The starting design is a nanobody (VHH) modelled against N(4)-acetylcytidine amidohydrolase from Klebsiella pneumoniae, with all three CDR loops on the target. All structures and outcomes here come from computation, and none from measurement.

Target sequence: MQANDITFFQRFQEDILAGRKTITIRDAAESHFKPGDVLRVGRYEDDGYFCTIAVTATSTVTLDTLTEEHARQENMTLEQLRQVIMEIYPAEDRFYVIEFKRL

Starting nanobody: EVQLVESGGGLVKPGGSLRLSCAASGRLSDMHNTAWFRQAPGKEREFVSAIKKFGLTSYADSVKGRFTISRDNAKNSLYLQMNSLRAEDTAVYYCAASRSLSGRFSERYFKYWGQGTLVTVSS

Modelled complex:
Amino acid sequence: MQANDITFFQRFQEDILAGRKTITIRDAAESHFKPGDVLRVGRYEDDGYFCTIAVTATSTVTLDTLTEEHARQENMTLEQLRQVIMEIYPAEDRFYVIEFKRL
Amino acid sequence: EVQLVESGGGLVKPGGSLRLSCAASGRLSDMHNTAWFRQAPGKEREFVSAIKKFGLTSYADSVKGRFTISRDNAKNSLYLQMNSLRAEDTAVYYCAASRSLSGRFSERYFKYWGQGTLVTVSS
């Protein structure tokens, strides 16, 4: 059984499985993924595997350069997206957008 | 923004026990992964154990059943209880922390590190 390559909070699992969430925004520790990478996805809370994704694109942003399209791809409002990012990464200013599709 | 300071290292005989502590200056409760690594002389730093914010633990095979990681958010501290110590456990032990949501525990995923505490297991 392989370890998961990336995890998400359990609250995001349904949106990922349904295709409502198609990006994730991470700090530099997870800036190494590339288009074509195939990743095992687990829940952060229990490390339980729940799907596999393919990375389709990567880019960089700051809180100020987030767009309404990023918010749509995250299945939330732009205000909510900014709050979630600040909650998870309060000391970071540069973020890495990982676009993906569920396999 | 988070500083980590290890303590509790020392000299112990094989079969003995030590408890390592790691005091954090920032809020440890904000860290999604906290871990212990160790580095023996002439070797690469290796993963020992991790504990996630909500309590899920992981252990390197070499320490399973002998070491127990714990985290006390109220005391802003991470601990490693080491029992049944062996000569091969001799190393500098490092406390580490990260907000990363990686499913893996290589050192690349940890942003904050202490300076280490020496554990020597010798008869």

Residues are numbered sequentially along each chain, without an antibody scheme. Target Y44 is surrounded by binder H32 in CDR1, K52, K53 and F54 in CDR2, and L101 in CDR3. Binder K52, R104 and K111 form salt bridges with target D47, D5 and E92, respectively. Both chains have an H32, and the target's meets binder R108 and Y109. Each mutant is made from the running best, initially this design, and compared with it.

H32G, in CDR1, is disfavored by the calculation. The histidine rests against target F9, Y44 and I88, whereas glycine keeps only the backbone hydrogen bond to Y44. Binder N33 gains contacts with Y44, but apparently cannot make up for the missing side chain.

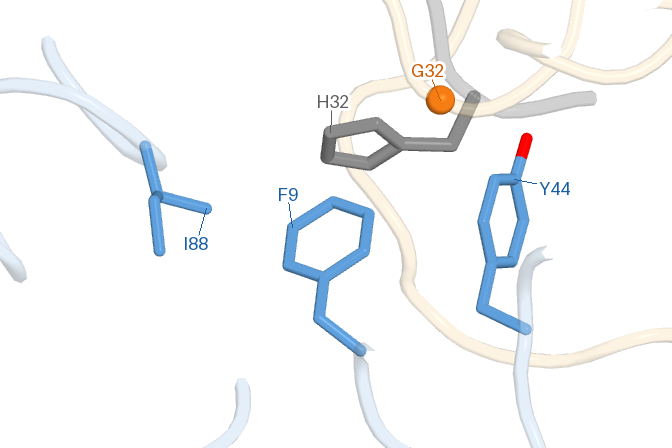
H32G, with the old side chain in gray, the new residue in orange and target F9, Y44 and I88 in blue. Throughout, dashed lines are the polar contacts of just the one model drawn; the text goes by what most predictions agree on, which may be fewer bonds.

F54Y, in CDR2, leaves the prediction about level and is not kept. Either ring lies against target Y44 and E45, and the added hydroxyl finds no hydrogen-bond partner on the target.

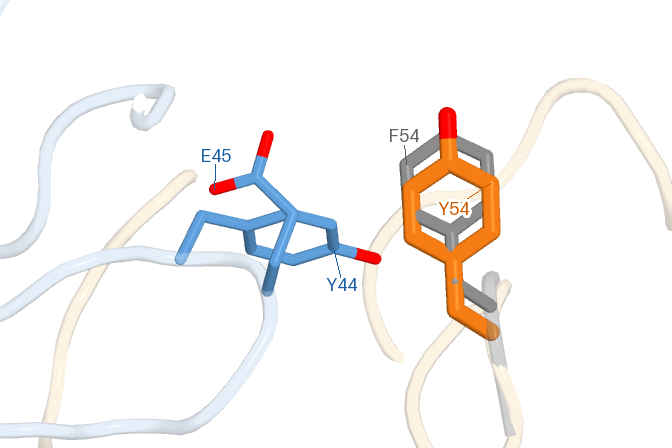
F54Y beside target Y44 and E45.

The calculation strongly disfavors K52Y. Lysine lies along target Y44, hydrogen-bonds to its backbone and pairs with D47; with tyrosine, the nanobody cannot be placed reliably. A rigid, neutral ring is probably a poor substitute for a flexible chain with a charged tip.

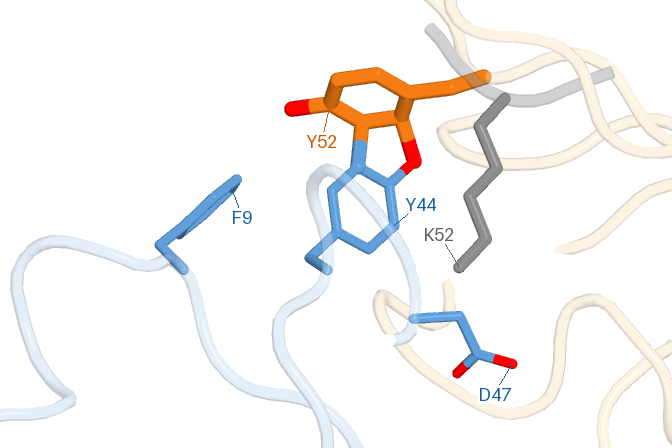
K52Y with target F9, Y44 and D47.

F54L is disfavored. Leucine still reaches target E45 but loses Y44. Since phenylalanine and tyrosine both keep that contact and fare alike, an aromatic ring seems to suit this site.

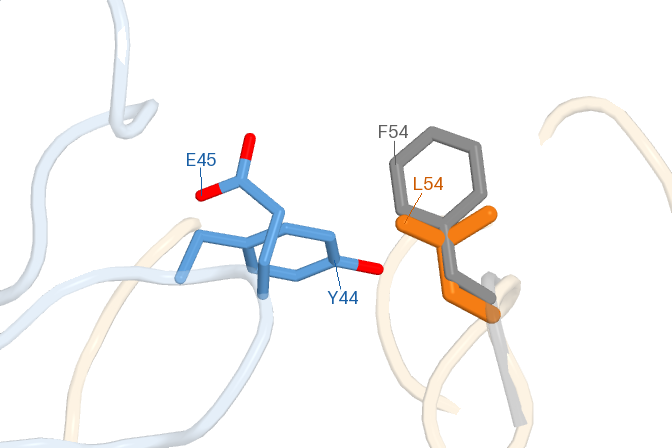
F54L beside target Y44 and E45.

L101F, in CDR3, is also disfavored. Leucine sits among target F9, R26 and Y44 while its backbone hydrogen-bonds to T7. Phenylalanine extends the packing to T7, F8 and I88, but the bond to the T7 backbone disappears, as does the salt bridge of binder K52. The larger ring may gain surface at the expense of polar geometry.

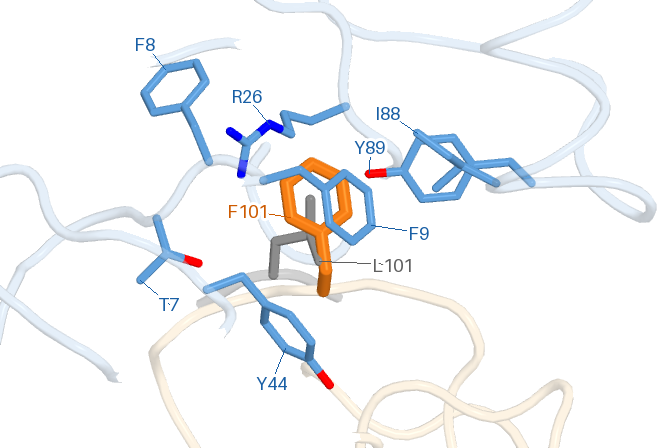
L101F among target T7, F8, F9, R26, Y44, I88 and Y89.

The calculation disfavors K52E/R108L. Glutamate still hydrogen-bonds to target Y44 but cannot pair with the acidic D47, and leucine gives up the arginine's contacts with target H32. The nanobody shifts, drawing its own H32 away from target F9 and Y44. Neither substitution can be blamed alone.

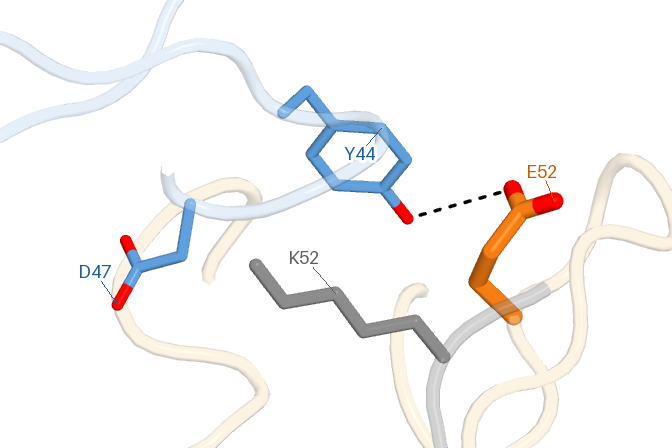
The K52E substitution with target Y44 and D47.

K52V is strongly disfavored, and no dependable binding arrangement emerges. Short, branched valine presumably lacks both the reach and the polar tip that let lysine link target Y44 and D47.

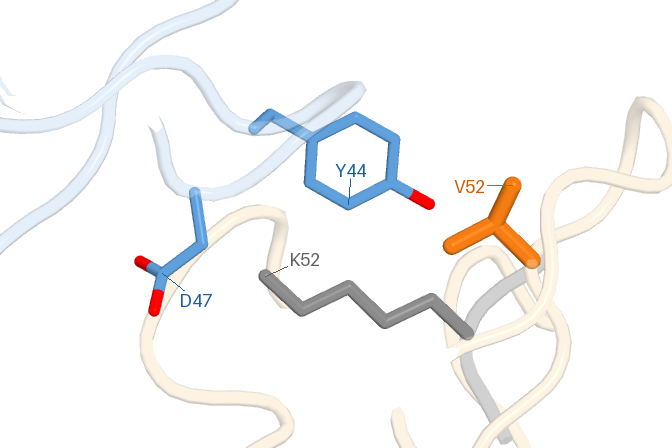
K52V with target Y44 and D47.

R104L/Y109E, in CDR3, is heavily disfavored too. It removes the arginine that pairs with target D5 and the tyrosine that meets target A29 and H32, leaving the placement uncertain. A more negative loop may be unwelcome near target D5 and E30, though the two effects are not separated.

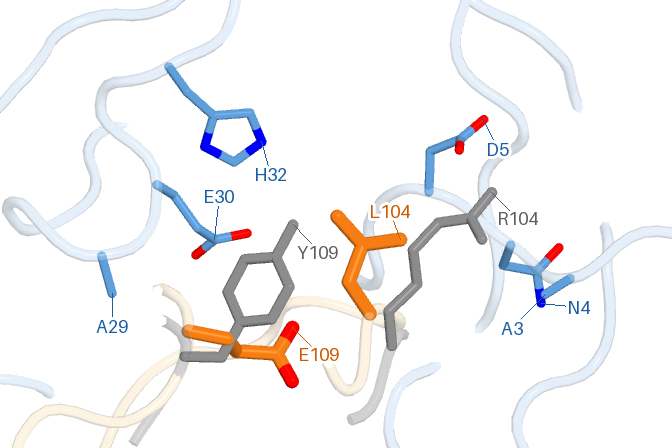
R104L/Y109E near target D5, A29, E30 and H32.

The calculation strongly disfavors S102F. This CDR3 serine only grazes target D5, T7 and E30, yet phenylalanine leaves no reliable model of the complex. A lightly engaged position may still have little room to spare.

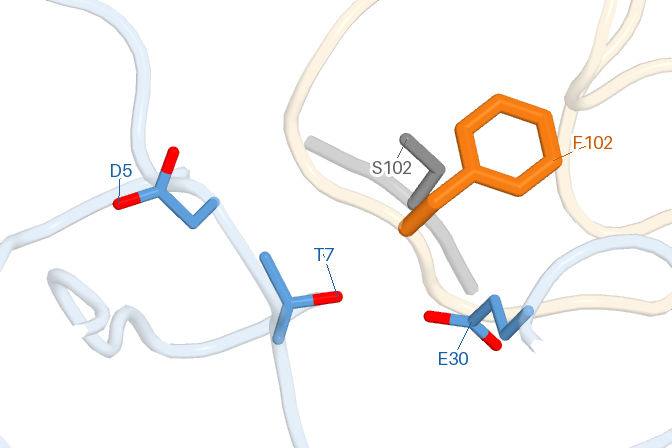
S102F near target D5, T7 and E30.

L56H/R108T is disfavored. In CDR2, leucine lies against target D46 and D47; histidine adds a hydrogen bond to the D46 backbone but loses D47. Threonine forfeits the arginine's hold on target H32 and merely brushes A29. Either loss could contribute.

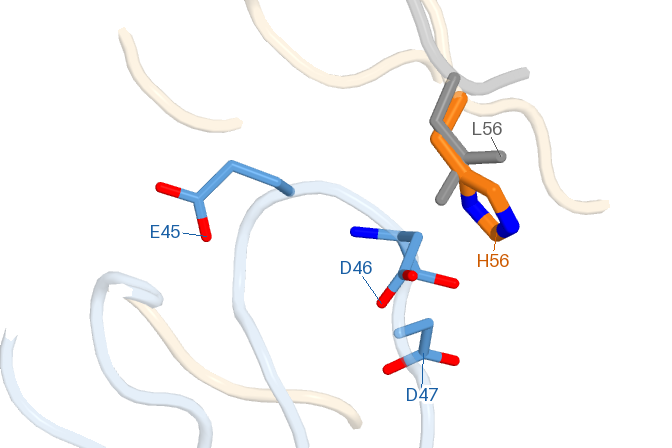
The L56H substitution with target E45, D46 and D47.

Y109S is favored by the calculation and becomes the running best. Tyrosine leans on target A29 and H32 and hydrogen-bonds to the latter, whereas serine only skims A29. Binder S102 and K111 now settle against target E30 and E92, respectively. The smaller residue may let CDR3 seat better as a whole.

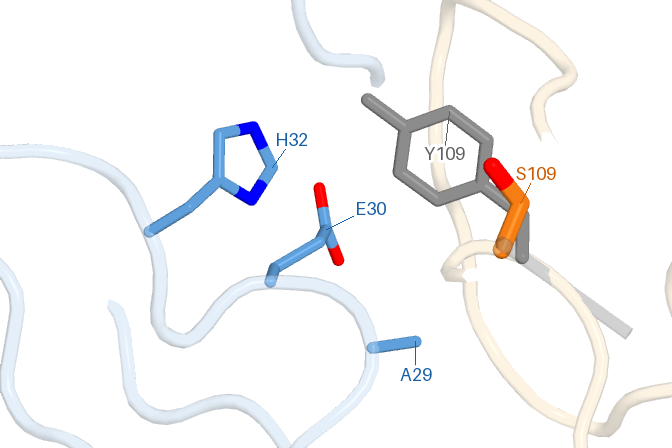
Y109S near target A29, E30 and H32.

On this background, L101M is strongly disfavored. Leucine contacts target F9 and Y44 and bonds through its backbone to T7, but the methionine mutant has no trustworthy placement. The contacts do not explain so large an effect from so mild a change.

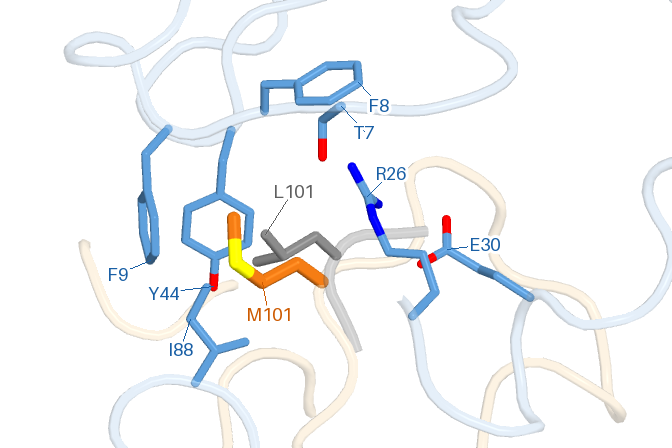
L101M amid target residues including T7, F9, R26 and Y44.

S102R is sharply disfavored. Serine now rests against target E30, and although arginine could in principle pair with that carboxylate, the complex becomes uncertain. As with phenylalanine, bulk is the likely obstacle.

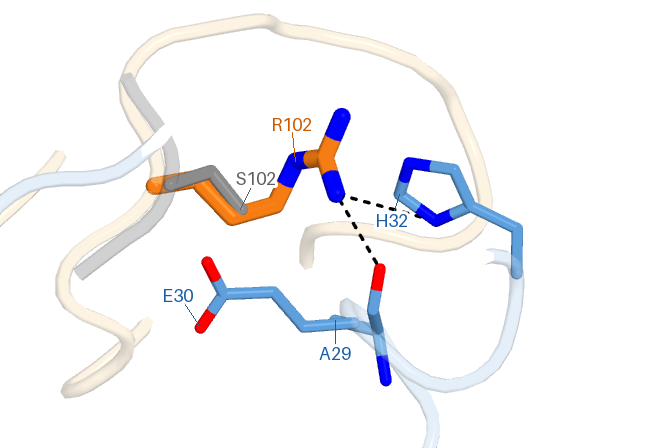
S102R near target A29, E30 and H32.

The calculation strongly disfavors K52L and cannot settle on an arrangement for it. Like tyrosine and valine, leucine lacks the ammonium group that engages target D47 and the Y44 backbone, suggesting that hydrophobic contact is not enough here.

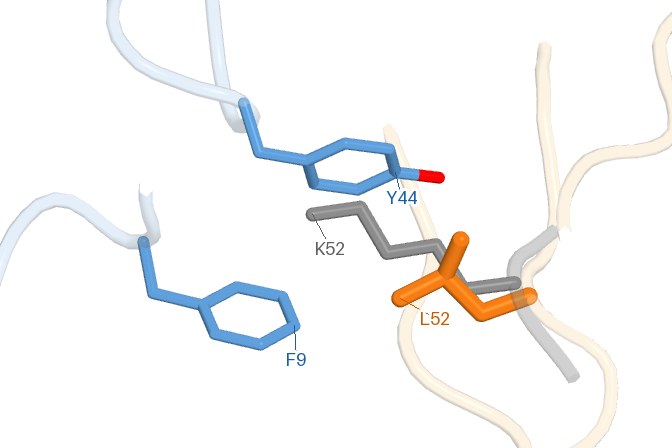
K52L with target F9 and Y44, the old binder superposed on the new pose.

H32V is favored and joins Y109S in the running best. Valine keeps the backbone hydrogen bond and side-chain contact with target Y44 while giving up F9 and I88, and binder R99 gains a hydrogen bond to the I88 backbone. Set beside glycine, this suggests that a side chain against Y44 matters, but need not be histidine.

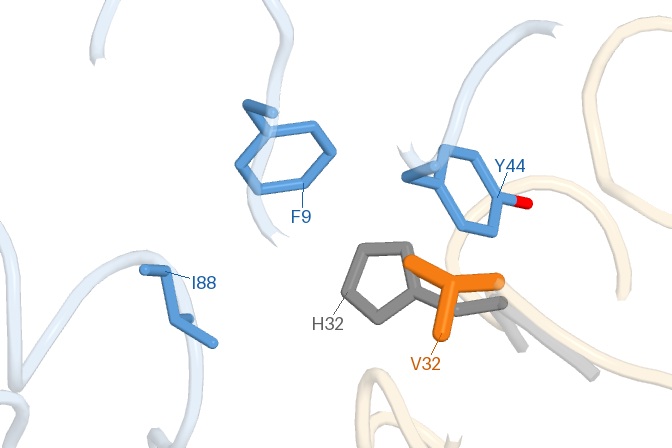
H32V with target F9, Y44 and I88.

The calculation favors V32L/L101R, and both substitutions are carried forward. L32 regains target F9 while holding Y44. R101 retains contact with target F9 and Y44 and a backbone hydrogen bond to T7, and adds a hydrogen bond to Y89. Its aliphatic stem plausibly stands in for leucine while its tip reaches a polar partner. The pair prevails despite the nearby positive charge of target R26 and the loss of binder K52's salt bridge, but the credit cannot be divided.

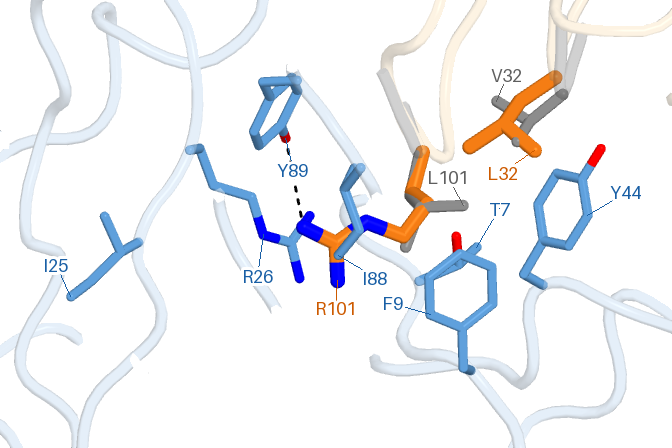
V32L/L101R amid target residues including T7, F9, R26, Y44 and Y89.

S102N makes little difference to the calculation, so serine stays. Where serine lightly touches target T7, A29 and E30, asparagine hydrogen-bonds to the A29 backbone and lies against E30. Binder S100 trades its hydrogen bond to E30 for one to target D27. A compact polar residue seems to be tolerated.

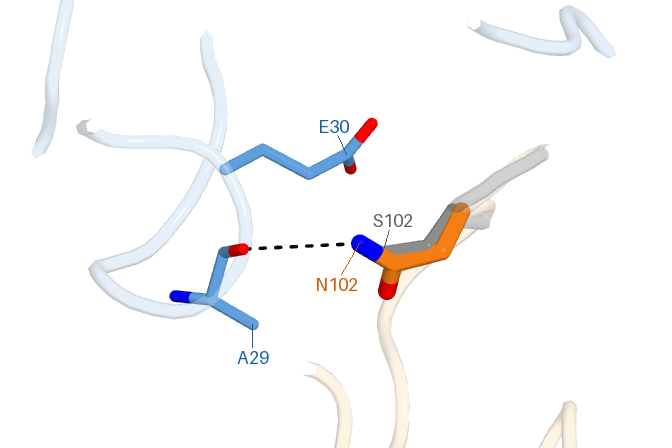
S102N beside target A29 and E30.

L56Y/R108L is strongly disfavored. Tyrosine covers target D46 and D47 as leucine does, while L108 loses target H32 and scarcely reaches A29. Binder K52 recovers its salt bridge without rescuing the mutant. Losing R108 may matter, but the contacts do not account for the size of the drop.

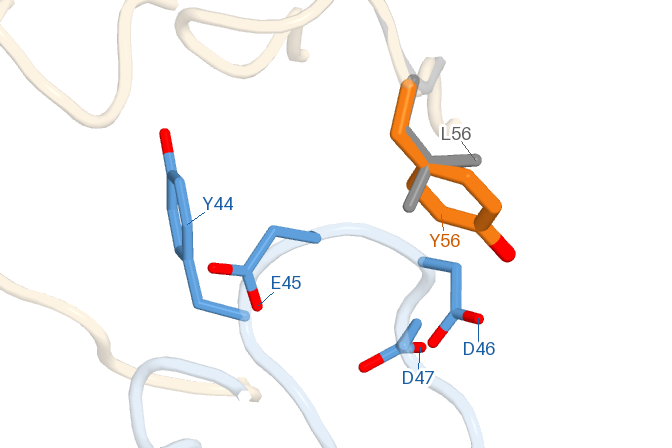
The L56Y substitution with target Y44, E45, D46 and D47.

The best design overall is H32L/L101R/Y109S. The calculation strongly favors it over the start and predicts its interface with confidence.

Final nanobody: EVQLVESGGGLVKPGGSLRLSCAASGRLSDMLNTAWFRQAPGKEREFVSAIKKFGLTSYADSVKGRFTISRDNAKNSLYLQMNSLRAEDTAVYYCAASRSRSGRFSERSFKYWGQGTLVTVSS

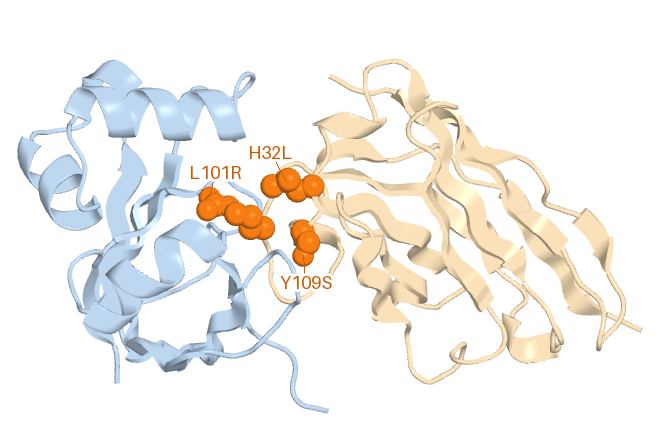
The whole final complex, with the target pale blue, the binder pale orange and side chains that differ from the start as orange spheres.

The predictions favor a binder that encloses target Y44, using an aliphatic side chain at 32, lysine at 52 and an aromatic ring at 54. Arginine at 101, favored together with leucine at 32, links this patch to target T7 and Y89. Around that center, binder L56 covers target D46 and D47, R99 meets the stretch from I88 to P90, S100 bonds to E30 and K111 pairs with E92. Small polar residues suit binder positions 102 and 109. Binder R108, against target H32, seems worth keeping, although it is only ever replaced alongside another substitution.

The predictions disfavor glycine at 32, hydrophobic or aromatic replacements at 52, leucine at 54, phenylalanine or methionine at 101, and bulky residues at 102. Added contacts alone are a poor guide on this surface, where a side chain appears to help most when it also leaves its neighbors well placed.